# Reading a helical binder against FlgN

A tryptophan, the only one in its chain, lies in the mostly helical site studied here on FlgN, a flagellar protein from Pseudomonadota. The binder is a 72-residue miniprotein whose two helices face this site.

Target sequence: MKRADAVLRLVRDMHSDAAAYRDLRTLLDAQFDAAVRHDAVAVRDIAGHIAESVERLDARRVLRVRLVTQLFGADARMDSMFDAMATDNGVRCRALWQELEEHVVECKRLNARNCALMSDQYEIMTRLLHGEDQTYAPA

Starting binder: MEKSAAARIIRIALPFLNQMAEEVEKNPGSDDKKYFLKAFFALAFIVIFLALNYFFKYYYPAGKKKDEEEEE

The two are predicted to dock like this:
Amino acid sequence: MKRADAVLRLVRDMHSDAAAYRDLRTLLDAQFDAAVRHDAVAVRDIAGHIAESVERLDARRVLRVRLVTQLFGADARMDSMFDAMATDNGVRCRALWQELEEHVVECKRLNARNCALMSDQYEIMTRLLHGEDQTYAPA
Amino acid sequence: MEKSAAARIIRIALPFLNQMAEEVEKNPGSDDKKYFLKAFFALAFIVIFLALNYFFKYYYPAGKKKDEEEEE
């Protein structure tokens, strides 16, 4: 594969990743809302969609690491690719990569929020089950 | 654990989550619903949280995997 074709593939995959991360943020928000309403079916369905998105993102990441390594060496970073590109294209790709980094940070935050909620929901159900006994028993 | 482990973990757990979600739907407005919701959220927390937390740990922005400038 020529270097130009590999770089074009990497840029295309970065755009696909950006779209996938935007969708993943939407899924994580929908999952939060479903958990708040105790909609177990919706939480389960959204988990399936998240799995599909993660699988595709991971496949593109594996290829990205392989291509960058083949083109620029085992210690190469994405900056190596950006520096090898024409200045205008390198600037645009660097901005896209920064956007991807921001998406990842936000997805991590949303996931942590969702997990805190699910832990809270577990505690609420626990208290309701044990609190039913306490509700009928004078303090 | 392989790089796609996050998706695999979620996919392995989905049948169990489905069973629990169906039990919630069968038992509306009862103590059985609370039991099944408790089990559902415990499993969902473990599976989804751990799988996604693991996945996002391995997403690799150049030089910014974590704030600590990892030395390991």

Every structure and every effect of a mutation comes from prediction, with nothing measured. Each mutant alters the current lead, the best binder so far, and is compared with it.

## 1. F40I

Binder Phe40, in helix 2, rests on target Ala40, Val43 and Arg44. What happens with isoleucine there?

Result: Predicted binding is about the same, and the lead stays. Ile40 has no consistent target contact, but the binder shifts, bringing its Ala21 against target Arg44 and its Tyr35 against target Met125 and Leu128. These gains may offset the losses.

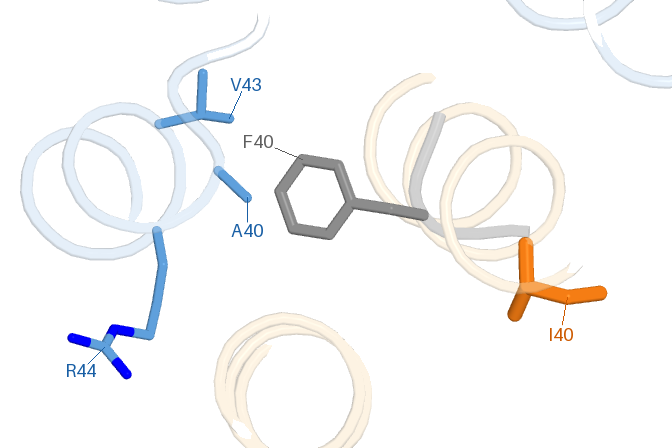
F40I beside target Ala40, Val43 and Arg44, with the old side chain gray, the new one orange and target residues blue. The close-ups each come from a single predicted structure, whose polar contacts are dashed; the text counts only contacts that most of the models share.

## 2. L14V and I48V

Binder Leu14 in helix 1 touches target Ala47 and Gly48, while binder Ile48 in helix 2 also meets Ala47. How does valine at both positions fare?

Result: The mutant underperforms in silico and is dropped. No reliable binding arrangement emerges. Shorter side chains may fail to reach these small target residues, though neither mutation can be blamed individually.

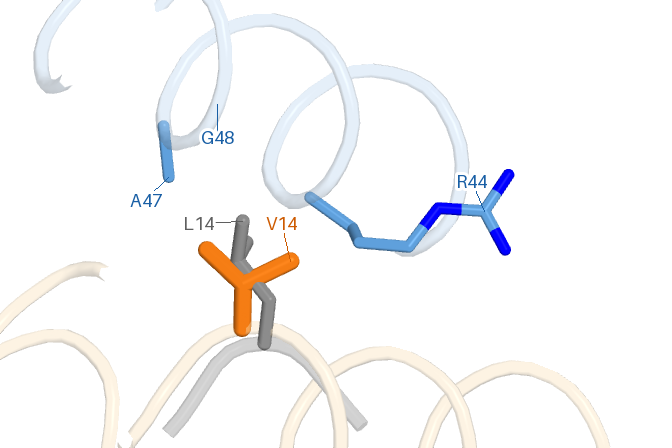
L14V with target Arg44, Ala47 and Gly48.

## 3. F41L

In helix 2, binder Phe41 contacts target Ala35, His38, Met118 and Gln121. What does leucine do in its place?

Result: The predicted effect is negative, so Phe41 stays. The mutant's placement is uncertain. Leucine is still hydrophobic, which suggests that the ring's size or flat shape matters.

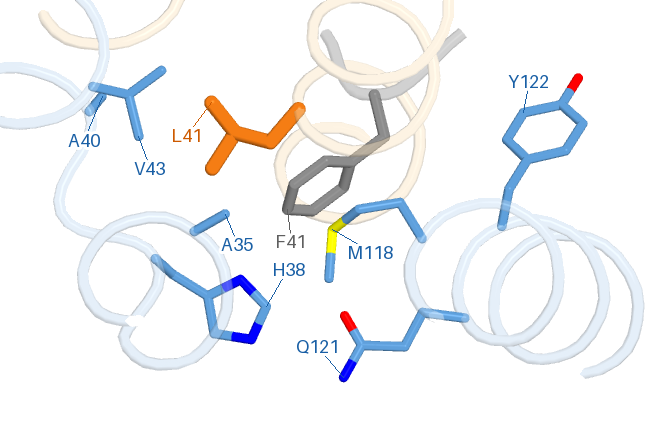
F41L among target Ala35, His38, Ala40, Val43, Met118, Gln121 and Tyr122.

## 4. F56H

Binder Phe56, late in helix 2, lies against target Leu24, Cys107 and Lys108. How does a histidine ring compare?

Result: The calculation disfavors it, and the lead is unchanged. No dependable complex is predicted. Smaller and more polar, histidine probably suits the greasy surface around target Leu24 and Cys107 less well.

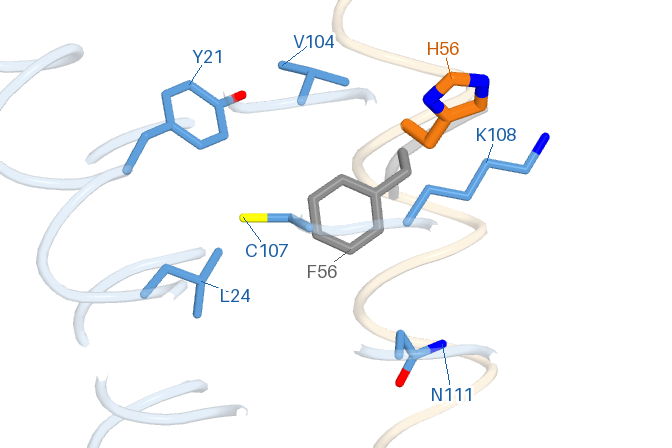
F56H near target Tyr21, Leu24, Val104, Cys107, Lys108 and Asn111.

## 5. F41N

What if binder Phe41, with its contacts to target Ala35, His38, Met118 and Gln121, becomes asparagine?

Result: Predicted binding is weaker, and the mutant is set aside. Its position on the target is unresolved. Asparagine and leucine differ in polarity but both lack the broad ring, the likely common cause.

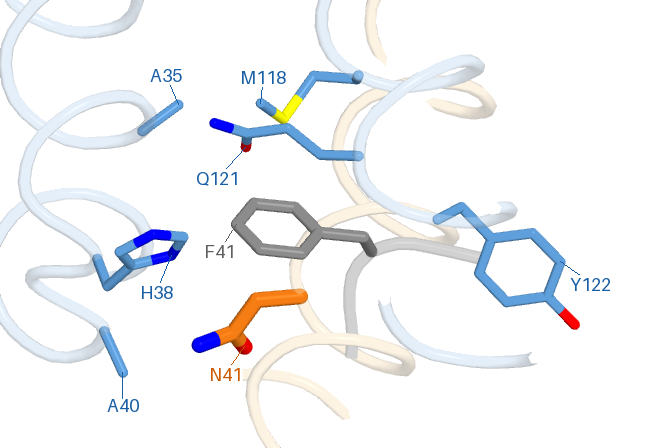
F41N among target Ala35, His38, Ala40, Met118, Gln121 and Tyr122.

## 6. A7F

Binder Ala7, early in helix 1, sits against target Glu55. What follows from putting phenylalanine there?

Result: This mutant underperforms in silico, so Ala7 remains. The model finds no convincing fit, perhaps because a large ring crowds the target helix.

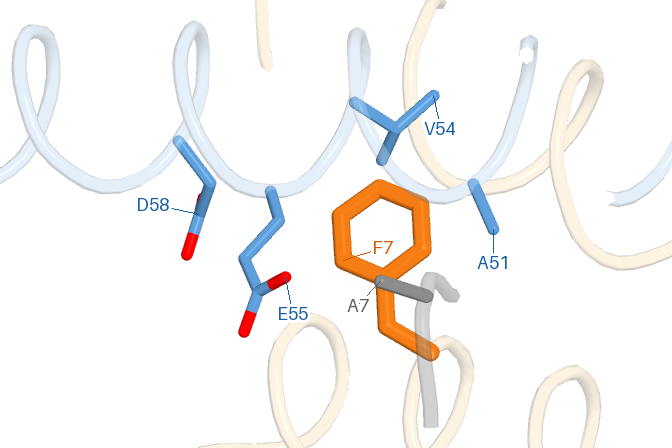
A7F, laid onto the earlier design's pose, with target Ala51, Val54, Glu55 and Asp58.

## 7. L52V

Binder Leu52 reaches from helix 2 to target Ile50 and Asn111. What is the effect of valine?

Result: Valine is disfavored by the calculation and is not kept. The binder has no well-defined placement. A shorter side chain may not span the gap, and valine's branching near the backbone also suits helices less well.

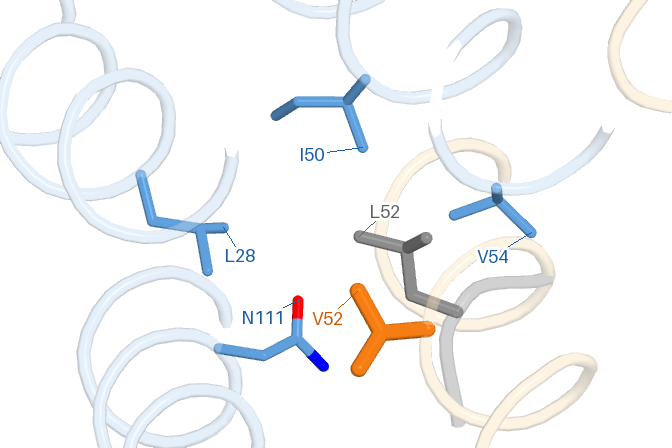
L52V with target Leu28, Ile50, Val54 and Asn111.

## 8. L37Y and F55L

In helix 2, binder Leu37 touches target His38 and Met125, and binder Phe55 covers target Val54, Leu57 and Asp58. What if the first becomes tyrosine and the second leucine?

Result: Together they have a negative predicted effect, and the lead stands. With no trustworthy structure, the cause is open: crowding at position 37, lost ring packing at 55, or both.

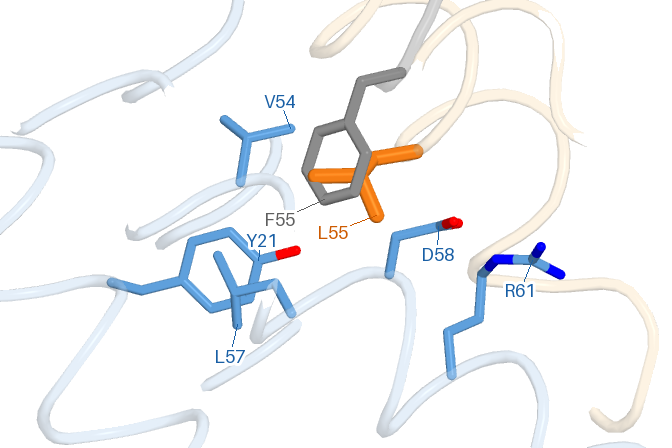
F55L beside target Tyr21, Val54, Leu57, Asp58 and Arg61.

## 9. I48F

Binder Ile48 contacts target Ala47. How does phenylalanine perform at this helix 2 position?

Result: It outperforms the lead in silico and is carried forward. Phe48 keeps target Ala47 and adds Ile50, plausibly filling hydrophobic space that isoleucine left open. The binder also shifts: its Ser4 hydrogen-bonds to target Asp58 and Arg61, and its Ala7 moves from target Glu55 to Asp58. The gain may therefore extend beyond the ring itself.

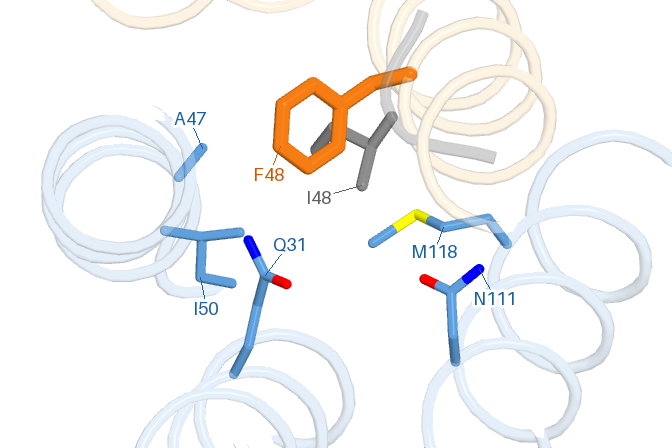
I48F with target Gln31, Ala47, Ile50, Asn111 and Met118.

## 10. F36E

In the current lead, binder Phe36 of helix 2 leans on target Leu129. What does negatively charged glutamate do there?

Result: Predicted binding is stronger, making this the current lead. Glu36 still touches target Leu129, presumably through its carbon stem. Farther away, binder Ser4 gains a backbone hydrogen bond to target Asp58 and loses its bond to Arg61. These contacts do not clearly explain the gain.

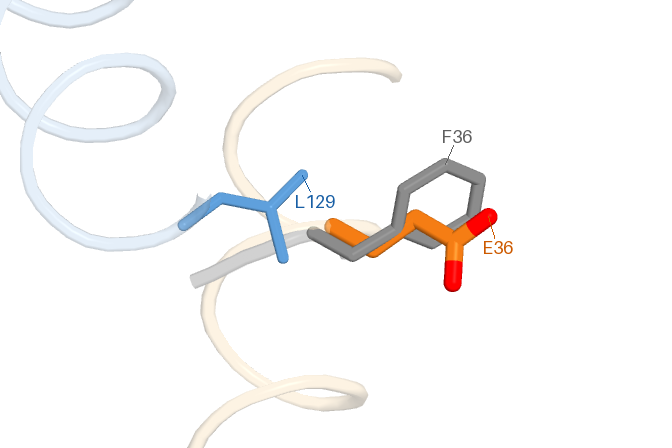
F36E next to target Leu129.

## 11. S4D and F41L

Binder Ser4, in the opening loop, hydrogen-bonds to target Asp58, and binder Phe41 now rests on target Ala40 and Val43. How do aspartate and leucine, respectively, compare?

Result: The pair is disfavored by the calculation and discarded. Asp4 replaces the hydrogen bonds with a negative charge close to target Asp58, while Leu41 only grazes target Ala40. Repulsion and lost packing could both contribute; F41L alone was already disfavored in the starting binder.

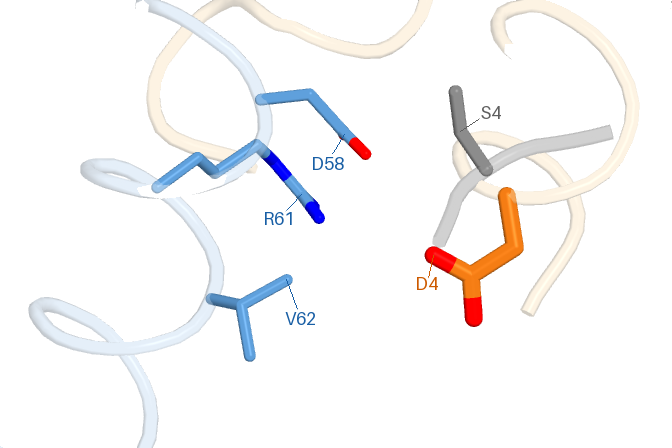
S4D near target Asp58, Arg61 and Val62.

## 12. F45A and A62M

Binder Phe45 in helix 2 contacts target Val43, Ala47 and Met118, while binder Ala62, in the tail loop, just brushes target Trp97. What comes of alanine at 45 and methionine at 62?

Result: The predicted effect is positive, and both mutations join the lead. Ala45 retains only target Met118, and Met62 settles against target Val65. Methionine's reach may help anchor the tail, or removing a ring may ease crowding near binder Phe48. Neither mutation is tested alone.

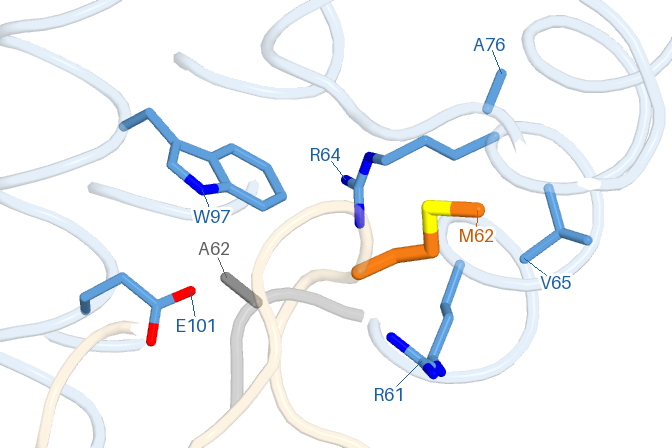
A62M with target Arg61, Arg64, Val65, Ala76, Trp97 and Glu101.

## 13. D31T

Binder Asp31, in the loop between the helices, has no lasting contact with the target. What does threonine bring?

Result: The calculation is essentially indifferent, so Asp31 stays. Thr31 touches target Glu132, and binder Tyr59 gains a hydrogen bond to target Asp17 and packing against Tyr21. Extra contacts do not always mean stronger predicted binding.

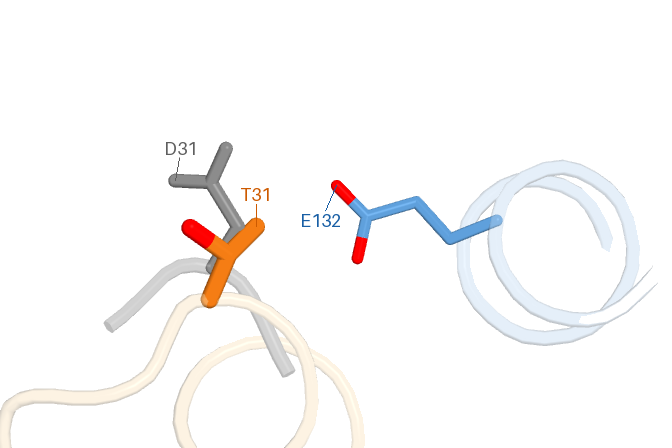
D31T beside target Glu132.

## 14. F55K and F56W

Binder Phe55 lies on target Val54 and Asp58, and binder Phe56 nestles among target Tyr21, Leu24, Leu28, Cys107, Lys108 and Asn111. What happens with lysine at 55 and tryptophan at 56?

Result: Predicted binding is far weaker, and the mutant is rejected. No credible complex forms in the model. Lysine may pack poorly on target Val54, and tryptophan may overfill its pocket. Their shares cannot be separated, but with F56H in mind, position 56 seems to need a closely matched ring.

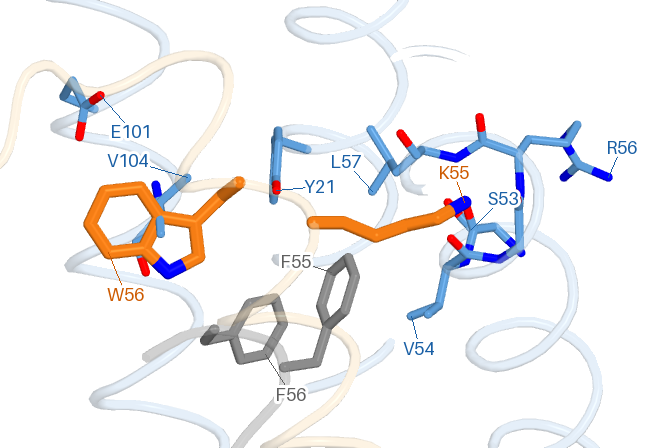
F55K and F56W, laid onto the earlier design's pose, with target Tyr21, Ser53, Val54, Glu55, Arg56, Leu57, Glu101 and Val104.

## 15. L50M

Binder Leu50 in helix 2 meets target Cys115. How does the more flexible methionine fare?

Result: The two perform about equally in silico, and leucine is retained. Met50 makes only glancing contact with target Cys115, suggesting that this spot tolerates some variation between similar hydrophobic side chains.

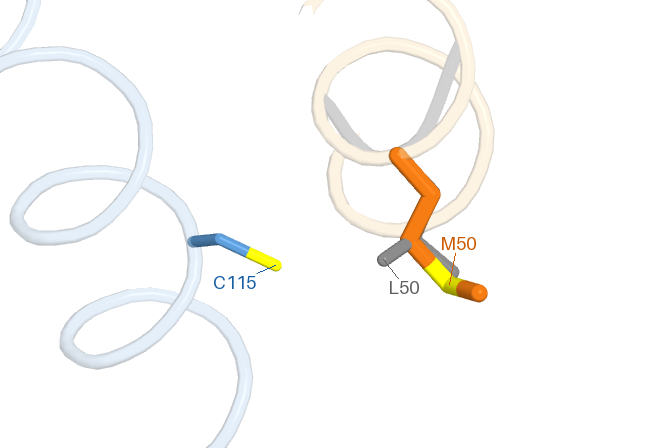
L50M next to target Cys115.

## 16. A7V and K64P

Binder Ala7 now only skims target Asp58, and binder Lys64 in the tail makes faint contact with target Arg77, Trp97 and Glu101. What is the effect of valine at 7 and proline at 64?

Result: The mutant is favored by the calculation and becomes the current lead. Val7 packs against target Glu55 and Asp58, perhaps adding bulk that fits where phenylalanine's did not. Pro64 sits on target Val68, Arg77 and Met78, and may stiffen the tail. Binder Met62 trades its target Val65 contact for a backbone hydrogen bond to target Arg64. The credit belongs to the pair.

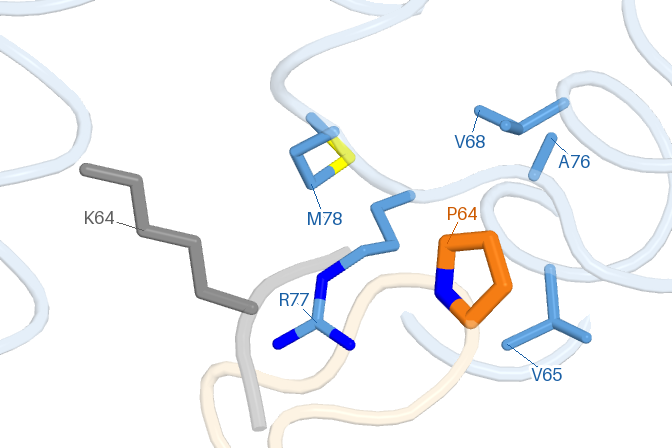
K64P with target Val65, Val68, Ala76, Arg77 and Met78, the old binder laid onto the new pose.

## The best design

The best binder carries A7V, F36E, F45A, I48F, A62M and K64P. It far outperforms the starting design in silico, and its interface is predicted with confidence.

Final binder: MEKSAAVRIIRIALPFLNQMAEEVEKNPGSDDKKYELKAFFALAAIVFFLALNYFFKYYYPMGPKKDEEEEE

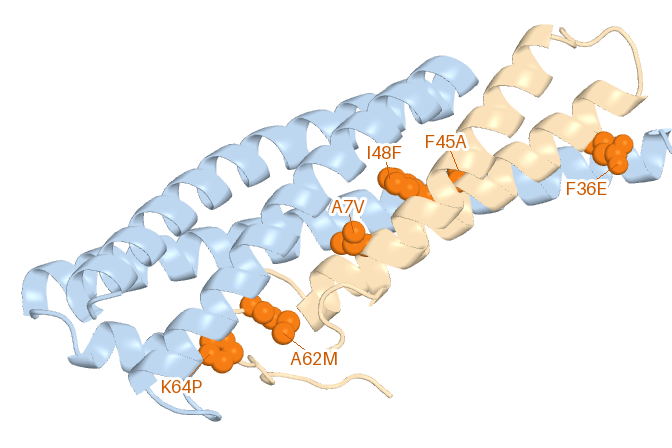
The whole final complex, with the target pale blue, the binder pale orange and side chains that differ from the start as orange spheres.

## What FlgN wants from a binder

The predictions favor a largely hydrophobic helix 2 with well-fitted side chains: binder Phe41 on target Ala40 and Val43, Phe48 on target Ala47 and Ile50, Leu52 on target Ile50 and Asn111, and Phe56 among target Tyr21, Leu24, Cys107 and Lys108. Binder Phe55, on target Val54 and Asp58, also looks worth keeping, though it was changed only in pairs. Binder Phe49, near target Cys115 and Met118, and the salt bridge from binder Arg11 to target Glu55 are modelled but untested.

At the ends, the calculation favors modest bulk at binder position 7 and methionine and proline at 62 and 64, all on evidence from paired mutations. Rings appear dispensable at binder positions 36, 40 and 45.

The predictions argue against shrinking binder residues 41 or 52, replacing Phe56 with histidine, or putting a large ring at 7. More tentatively, they disfavor valines at 14 and 48 together, lysine at 55 with tryptophan at 56, and a negative charge facing target Asp58.